User: My target is a thiol reductase thioredoxin from Exiguobacterium, and my binder is a nanobody.

Target sequence: MATFQELTSIEAVRDFYLKQSASFIYISSPGCGVCASLFPQIEPILTNHPEFRSAHVDLSIVPGIVGEFSVFTAPALLFFFQGKEIHREARIVPIEPFTRKVEQLSRLVASIN

Starting nanobody: DVQLVESGGGLVQAGGSLRLSCAASGFTSSDLMMYWGRQAPGKGREWVSGIVLSNGRTAYASSVKGRFTISRDNAKNTLYLQMNNLKPEDTALYYCAKLSNDASGTLYWGQGTQVTVSS

Predicted starting complex, target first:
């Protein structure tokens, strides 16, 4: 099962998404009620798709995320394939469409290998 | 509401220094970060440097790391950017910004202050 790795530096973030075939990063901030309520709903979906290596980043710990990905809001949900961002969601994420999007992205990354 | 006023820009020769200031009208407990960004003519906005208000952590774009230093004076609610060893490619309109973690992470920008670096 996929587990969420905590990334605590911009160097770790770069190493993570640039060195994985497919990856997912959940970006949150302290005191974000939406982030806290959304994560338990996202985590099981990504657990069902271990082809995406999954990680979490706290904006207050890694402020360079704003510059790296142009992330100006939390939560932000970023998908990468071969070191390039292929999809993002932000703030309000309806779960059923998100689940279908993850299934689509999963098929895409599987078909290229 | 929130106002951000930048100052300290100007014309400087390459290799020179400038210090930018951003006067902010108050902060709340929901405020997370302040940033400096810049926009060169014909280009989009580029993030330059940020500081986390709660713990003082800083970050810099690779193009300015080692030359620019962000700092904040808590007593004056003022954000600073010390710019050393300036290069012509640093020429831009510089903005400060504030990110709040209210319902949608509101980002506020000032009007900007022009920095022009001549060769």
């Amino acid at each position: 099962m996929a587990t969420f790795q905590e990334l605590t530096s911009i160097e770790a973030v770069r190493d993570f998404y640039l060195k994985q075939s497919a990856s997912f990063i959940y970006i949150s901030s302290p005191g974000c009620g939406v982030c806290a309520s959304l994560f338990p709903q996202i985590e099981p979906i990504l657990t069902n798709h271990p082809e995406f290596r999954s990680a979490h980043v706290d904006l207050s710990i890694v402020p360079g995320i704003v510059g790296e990905f142009s992330v100006f809001t939390a939560p932000a949900l970023l998908f990468f394939f071969q070191g390039k961002e292929i999809h993002r969601e932000a703030r309000i994420v309806p779960i059923e469409p998100f689940t279908r999007k993850v299934e689509q992205l999963s098929r895409l990354v599987a078909s290229i290998n | 509401d929130v106002q951000l006023v930048e100052s300290g820009g100007g014309l400087v020769q390459a290799g020179g220094s400038l210090r930018l200031s951003c006067a902010a009208s108050g902060f709340t407990s929901s405020d997370l970060m302040m940033y400096w960004g810049r926009q060169a003519p014909g280009k989009g906005r580029e993030w330059v440097s940020g500081i986390v208000l709660s713990n003082g952590r800083t970050a810099y774009a690779s193009s300015v790391k080692g030359r620019f230093t962000i700092s904040r004076d808590n007593a004056k609610n003022t954000l600073y950017l010390q710019m050393n060893n300036l290069k012509p490619e640093d020429t831009a309109l510089y903005y400060c910004a504030k990110l709040s973690n209210d319902a949608s992470g509101t980002l506020y920008w000032g009007q900007g202050t022009q920095v022009t670096v001549s060769s």

How does this design sit on the target?

Advisor: All the structures here are modelled, and the effects on binding are predicted from them, not measured. Numbering is sequential along each chain and follows no antibody scheme.

In the binder's CDR1, Leu32 meets target Pro30, Met33 covers target Pro63 and Val66, and Tyr35 also rests on Val66. Framework Trp47 lies against target Val66 and Gly67. In CDR2, Val52, Arg57 and Ala59 gather around target Pro63, while Asn55 hydrogen-bonds to the backbone of target Ser60. In CDR3, Leu99 and Leu107 touch target Phe72, and Asn101 hydrogen-bonds to the backbone of target Pro30.

Every swap is in the binder, and each round builds on the best design so far, the template.

User: Val52 sits against target Ser60 and Pro63, and Thr58 grazes that proline. Should Val52→Leu/Thr58→Phe be avoided?

Advisor: Yes, predicted binding drops sharply, and no reliable pose emerges. Leucine may be too long for valine's niche, but the phenylalanine could also be responsible.

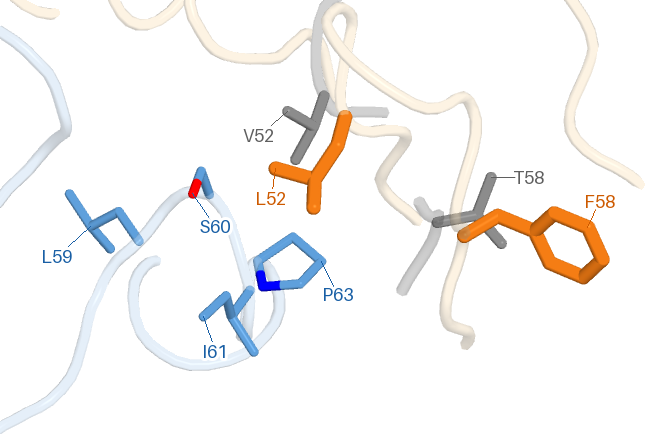
Val52→Leu/Thr58→Phe near target Ser60 and Pro63, with old side chains gray, new ones orange and target residues blue. Each close-up shows one of several predicted models, with close polar atoms joined by dashes; only those that persist from model to model count as bonds in the text.

User: Ser104 lightly brushes target Thr73 and Arg91. Paired with another swap at Val52, does Val52→Met/Ser104→Arg reduce the binder's affinity?

Advisor: Yes, it greatly reduces predicted affinity, and the binder cannot be placed with confidence. Both rounds lengthen residue 52, which suggests limited room there, though neither isolates it.

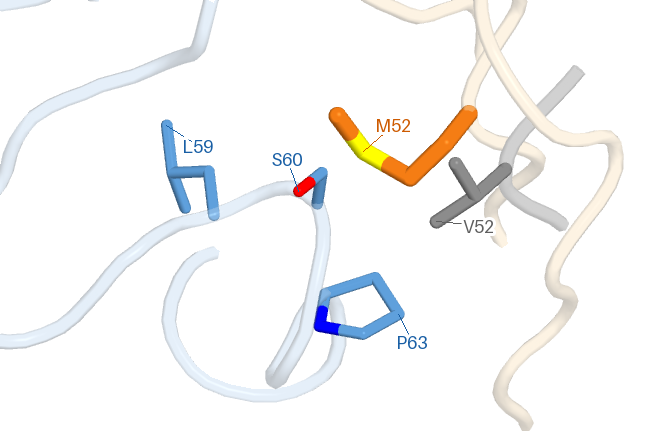
Val52→Met beside target Leu59, Ser60 and Pro63.

User: Tyr35 rests on target Val66, while Ala103 has no steady partner. Would Tyr35→His/Ala103→Met be considered an affinity-maturing change?

Advisor: Yes, it is predicted to mature affinity, and both swaps enter the template. His35 lies against target Phe72, and Met103 just reaches target Ala74 and Arg91. The smaller ring may fit more comfortably, but this round cannot divide the credit.

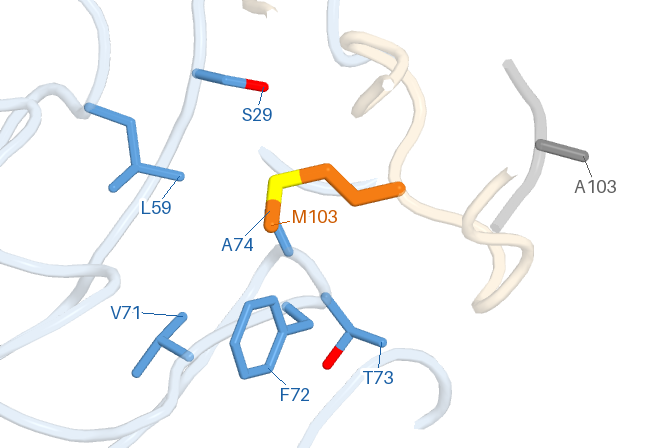
Ala103→Met near target Phe72, Thr73 and Ala74, with the old binder laid onto the new pose.

User: Arg57 lies along target Ile61 and Pro63. Evaluate Arg57→Lys: better binder, worse binder, or equivalent?

Advisor: A worse binder, as modelled, so arginine stays. Lysine keeps both contacts and hydrogen-bonds to the backbone of target Ile61, while binder Trp109 gains target Phe72. Those gains don't explain the loss; perhaps arginine's flat guanidinium group offers something beyond charge.

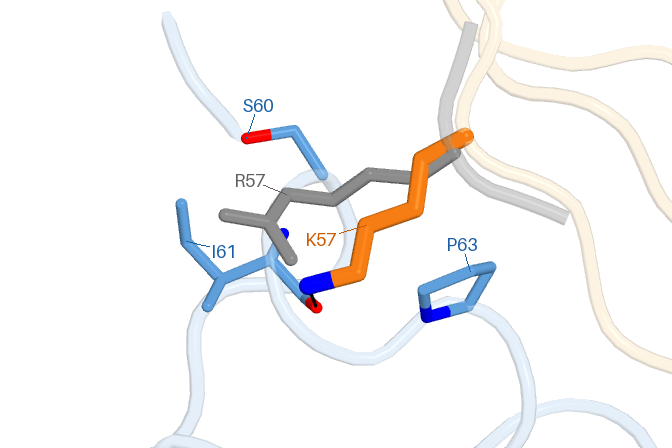
Arg57→Lys beside target Ser60, Ile61 and Pro63.

User: For that same arginine, give me a call on Arg57→Tyr: keep, cut, or indifferent?

Advisor: Cut; computed binding worsens greatly, with no dependable pose. A rigid, neutral ring may be a poor substitute for a flexible, charged chain along this surface.

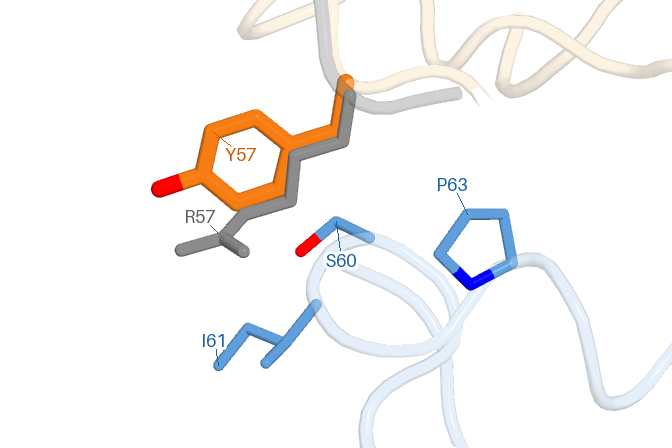
Arg57→Tyr beside target Ser60, Ile61 and Pro63.

User: Leu32 now touches target Ser29, Pro30 and Leu59, and Met33 covers target Pro63 and Val66. Should Leu32→Gly/Met33→Trp be avoided?

Advisor: Yes, expected binding falls steeply, and the binder's placement becomes uncertain. Glycine removes a hydrophobic side chain while tryptophan adds bulk next door, so a gap, crowding or both could be the cause.

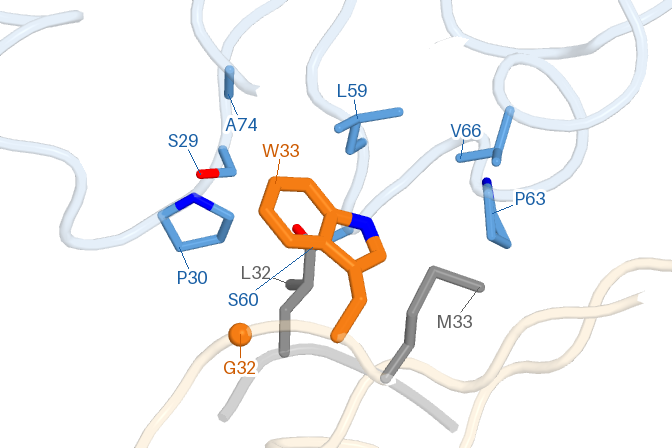
Leu32→Gly/Met33→Trp near target Pro30, Leu59, Pro63 and Val66.

User: Thr58 grazes target Pro63, and Gly105 grazes target Thr73. Does Thr58→Leu/Gly105→Ala reduce affinity?

Advisor: No, predicted affinity stays about as it is, and the template is unchanged. Leu58 still only skims the proline, while Ala105 settles against target Thr73. That small added contact apparently brings no net benefit in this pair.

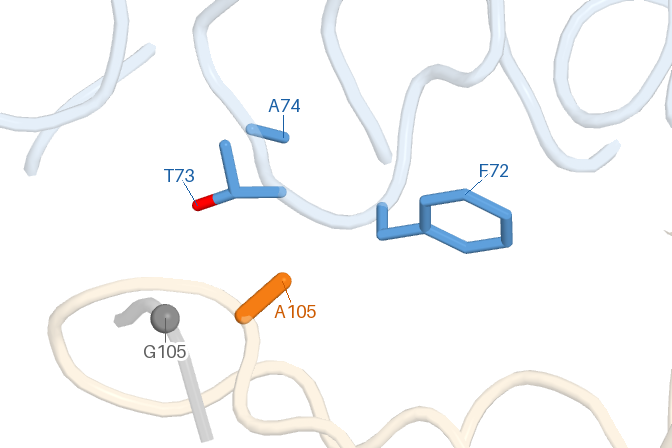
Gly105→Ala near target Phe72, Thr73 and Ala74, with the old binder laid onto the new pose.

User: Leu99 leans on target Phe72. Would Leu99→Tyr count as affinity-maturing?

Advisor: Yes, predicted affinity rises greatly, and Tyr99 joins the template. It touches both target Phe72 and Thr73. Binder His35 gains target Val66 and binder Trp47 gains target Phe72, although binder Leu107 leaves that ring and binder Asn101 loses its bond to target Pro30. A side chain that combines packing surface with a polar hydroxyl may suit this partly polar loop better than leucine does.

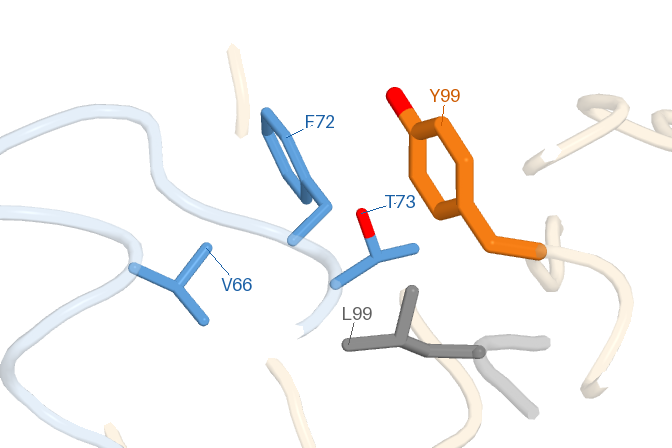
Leu99→Tyr beside target Val66, Phe72 and Thr73.

User: Met33 still covers target Pro63 and Val66. Is Met33→Ile a better binder, a worse one, or equivalent?

Advisor: A far worse binder by prediction, so methionine stays. Ile33 touches target Leu59 and Pro63 but misses Val66. Binder Arg57 loses target Pro63, and binder Met103 loses a contact it has in the template with target Val34. New hydrogen bonds from binder Tyr99 and Asn101 don't compensate. Methionine's unbranched reach probably fits this helix better.

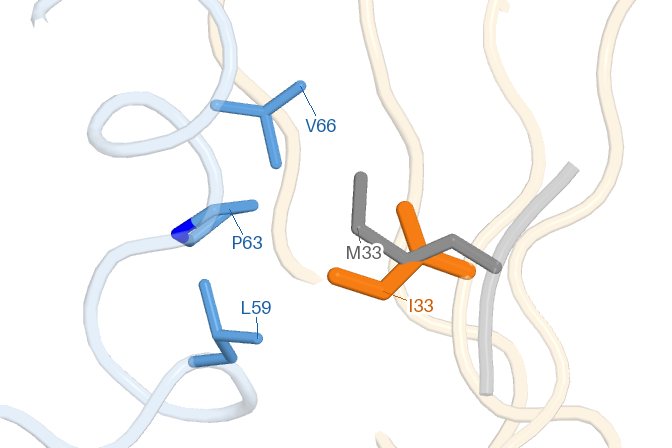
Met33→Ile beside target Leu59, Pro63 and Val66.

User: Leu32 now meets target Ser29, Leu59 and Ser60, and Asn55 bonds to the backbone of that Ser60. Your call on Leu32→Lys/Asn55→Leu: keep, cut, or indifferent?

Advisor: Cut; modelled binding is much weaker. The pose shifts, with Lys32 on target Pro30 and Leu55 lacking a steady partner. Binder Met33 slides from target Val66 toward Leu59 and Ser60, and binder Trp47 loses target Phe72. Either the added charge or the lost hydrogen bond could drive this.

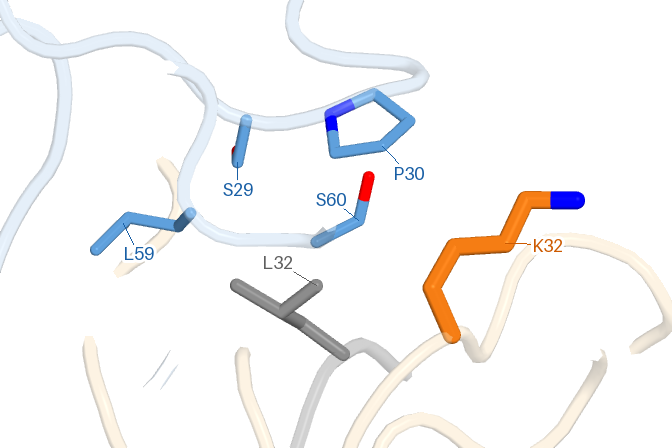
Leu32→Lys near target Ser29, Pro30, Leu59 and Ser60.

User: Ser104 now just brushes target Arg91. Should Ser104→Leu be avoided?

Advisor: Not necessarily; it is predicted to be neutral, and the template keeps serine. Leucine makes the same glancing contact, probably because this position sits at the rim with little to bury.

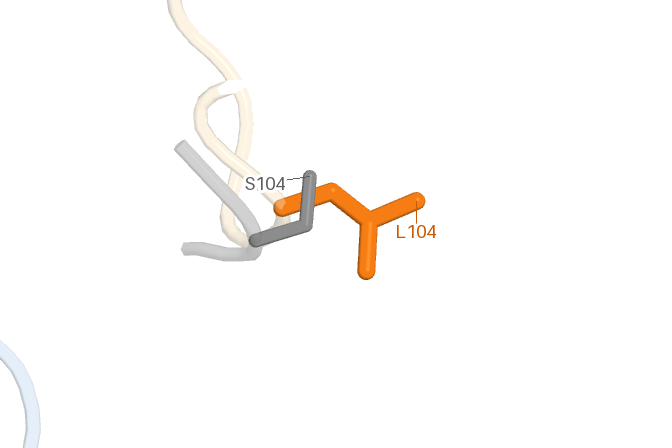
Ser104→Leu, with no target residue close enough to be drawn.

User: Back to Arg57, alongside target Ile61 and Pro63. Does Arg57→Leu reduce affinity?

Advisor: Yes, computed affinity falls a long way. Leucine keeps both contacts, but binder Trp47 loses target Phe72 and binder Met103 loses target Val34, despite gains by binder Tyr99 and Leu107. Since lysine costs less than either neutral replacement, length and positive charge both seem useful, although no salt bridge appears.

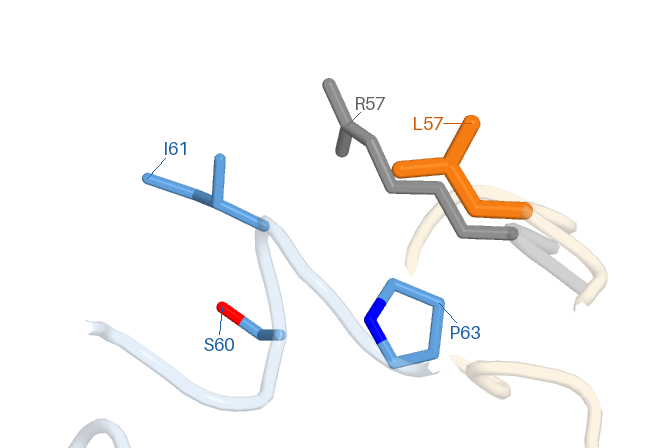
Arg57→Leu beside target Ser60, Ile61 and Pro63.

User: His35 rests on target Val66. Would the reversal His35→Tyr mature affinity?

Advisor: No, it severely erodes predicted affinity. Tyr35 touches target Val66 and Phe72, but binder Leu32 loses target Leu59 and Ser60, and binder Met103 loses target Val34. The larger ring may nudge other contacts apart. This single swap shows that histidine matters in the present template.

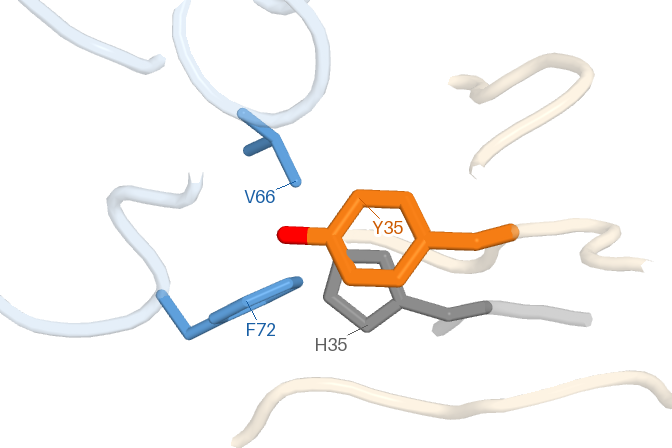
His35→Tyr beside target Val66 and Phe72.

User: Tyr99 lies against target Phe72 and Thr73, and Met103 against target Val34 and Ile92. Evaluate Tyr99→Thr/Met103→Val: better, worse, or equivalent?

Advisor: About equivalent in predicted binding, so the template stands. Thr99 keeps target Phe72, while Val103 only skims target Arg91. Binder Asn101 gains hydrogen bonds to target Ser29 and the Pro30 backbone, which may offset the lost packing. Threonine also retains a hydroxyl, and an aromatic ring at 99 seems dispensable in this combination.

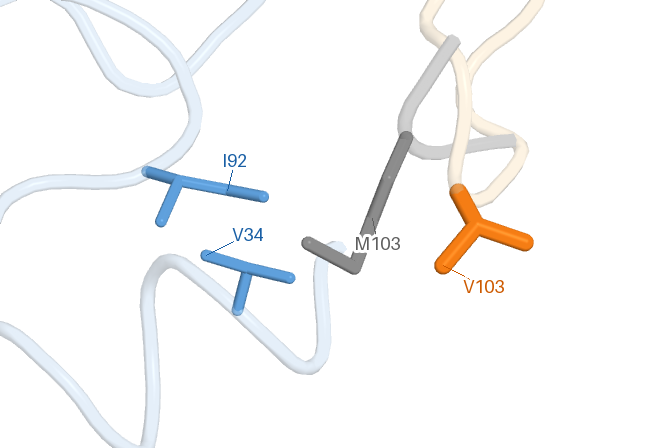
Met103→Val near target Val34 and Ile92.

User: Returning to Ser104, at the edge of target Arg91, give me a call on Ser104→Tyr: keep, cut, or indifferent?

Advisor: Indifferent; expected binding is flat, and serine stays. Tyrosine hardly engages that arginine. The backbone of binder Met103 gains a hydrogen bond to target Arg91, but the residue loses target Val34, possibly an even trade.

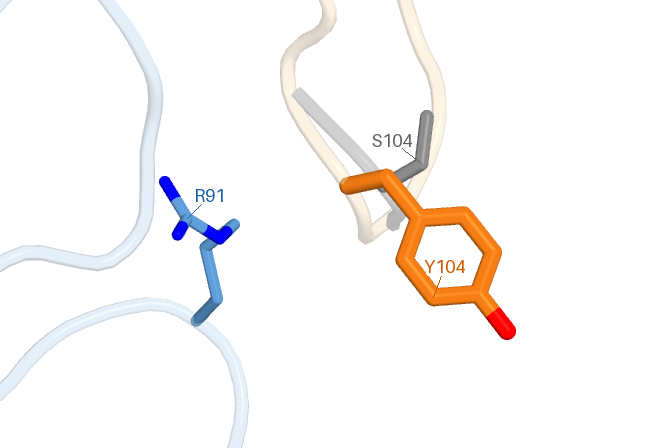
Ser104→Tyr near target Arg91.

User: Asn55 bonds to the backbone of target Ser60, and Met103 touches target Val34 and Ile92. Should Asn55→Thr/Met103→Tyr be avoided?

Advisor: Yes, predicted binding drops. Thr55 merely grazes target Ser60, and Tyr103 finds no lasting contact. The missing hydrogen bond and the lost hydrophobic packing are both plausible causes.

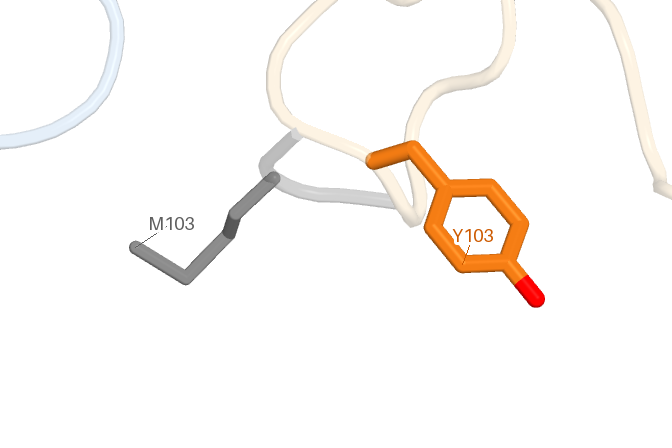
Met103→Tyr, with the old binder laid onto the new pose and no target residue close enough to be drawn.

User: Leu32 nestles against target Ser29, Leu59 and Ser60, while Ser104 brushes target Arg91. Does Leu32→Asp/Ser104→Arg reduce affinity?

Advisor: Yes, modelled affinity is greatly reduced. Asp32 retains only a faint touch on target Ser60. The Arg104 backbone bonds to target Arg91, and binder Met103 loses target Val34. Putting a charge beside target Leu59 is a likely cost, though the arginine cannot be cleared.

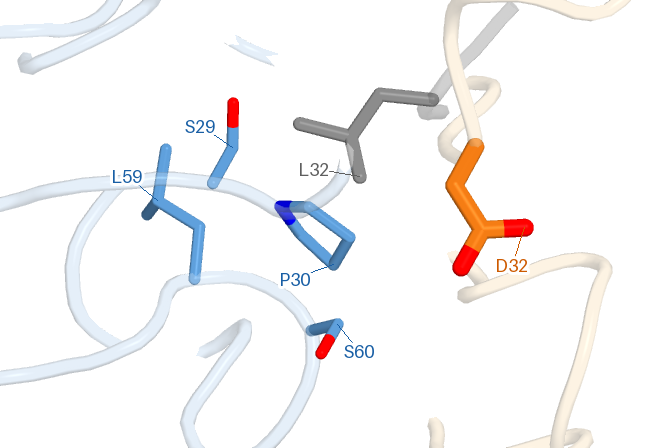
Leu32→Asp near target Ser29, Pro30, Leu59 and Ser60.

User: With Leu32 in that same niche and His35 on target Val66, would Leu32→Arg/His35→Thr be affinity-maturing?

Advisor: No, predicted affinity erodes heavily, and no trustworthy pose remains. Arginine may suit leucine's niche poorly, or threonine may leave histidine's space underfilled.

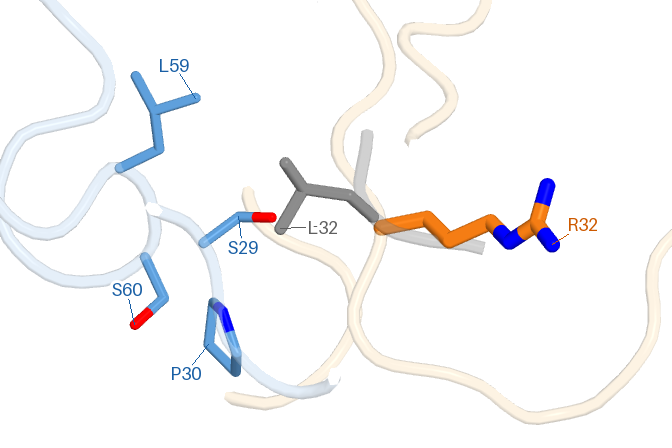
Leu32→Arg near target Ser29, Pro30, Leu59 and Ser60.

User: Which design comes out best overall?

Advisor: The template carrying Tyr35→His/Leu99→Tyr/Ala103→Met. It is predicted to bind far better than the start, with moderate confidence in its interface.

Final nanobody: DVQLVESGGGLVQAGGSLRLSCAASGFTSSDLMMHWGRQAPGKGREWVSGIVLSNGRTAYASSVKGRFTISRDNAKNTLYLQMNNLKPEDTALYYCAKYSNDMSGTLYWGQGTQVTVSS

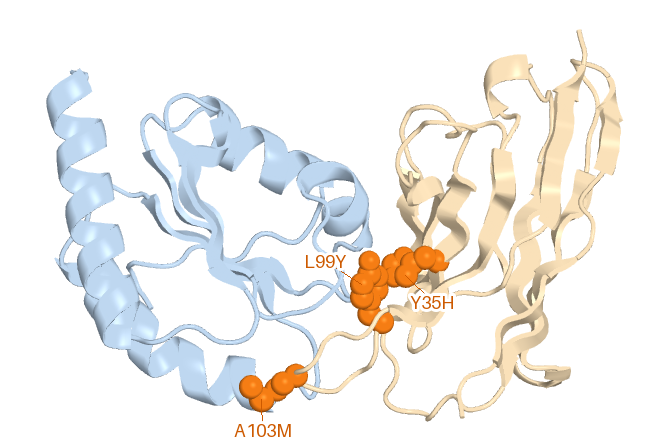
The whole final complex, with the target pale blue, the binder pale orange and the side chains that differ from the start as orange spheres.

User: What does this target want from a binder?

Advisor: The predictions favor closely fitted packing over target Pro63, Val66 and Phe72. On the binder, single swaps support flexible Met33 over branched isoleucine, compact His35 over tyrosine, Tyr99 over leucine, and long, charged Arg57 over lysine, leucine or tyrosine. Binder Trp47 and Ala59 complete this surface but are untested.

Paired swaps suggest, less firmly, keeping hydrophobic Leu32 against target Leu59, small Val52 against target Pro63, and Asn55 as a hydrogen-bond partner for the backbone of target Ser60. Binder Met103 reaches target Val34 and Ile92, although Thr99 with Val103 does about as well. Binder position 104 accepts leucine or tyrosine without benefit.

The predictions disfavor designs with a charge or glycine at binder position 32, or extra bulk at 33, 35 or 52. They favor preserving the fit of the whole surface, since a new hydrogen bond often fails to make up for packing lost elsewhere.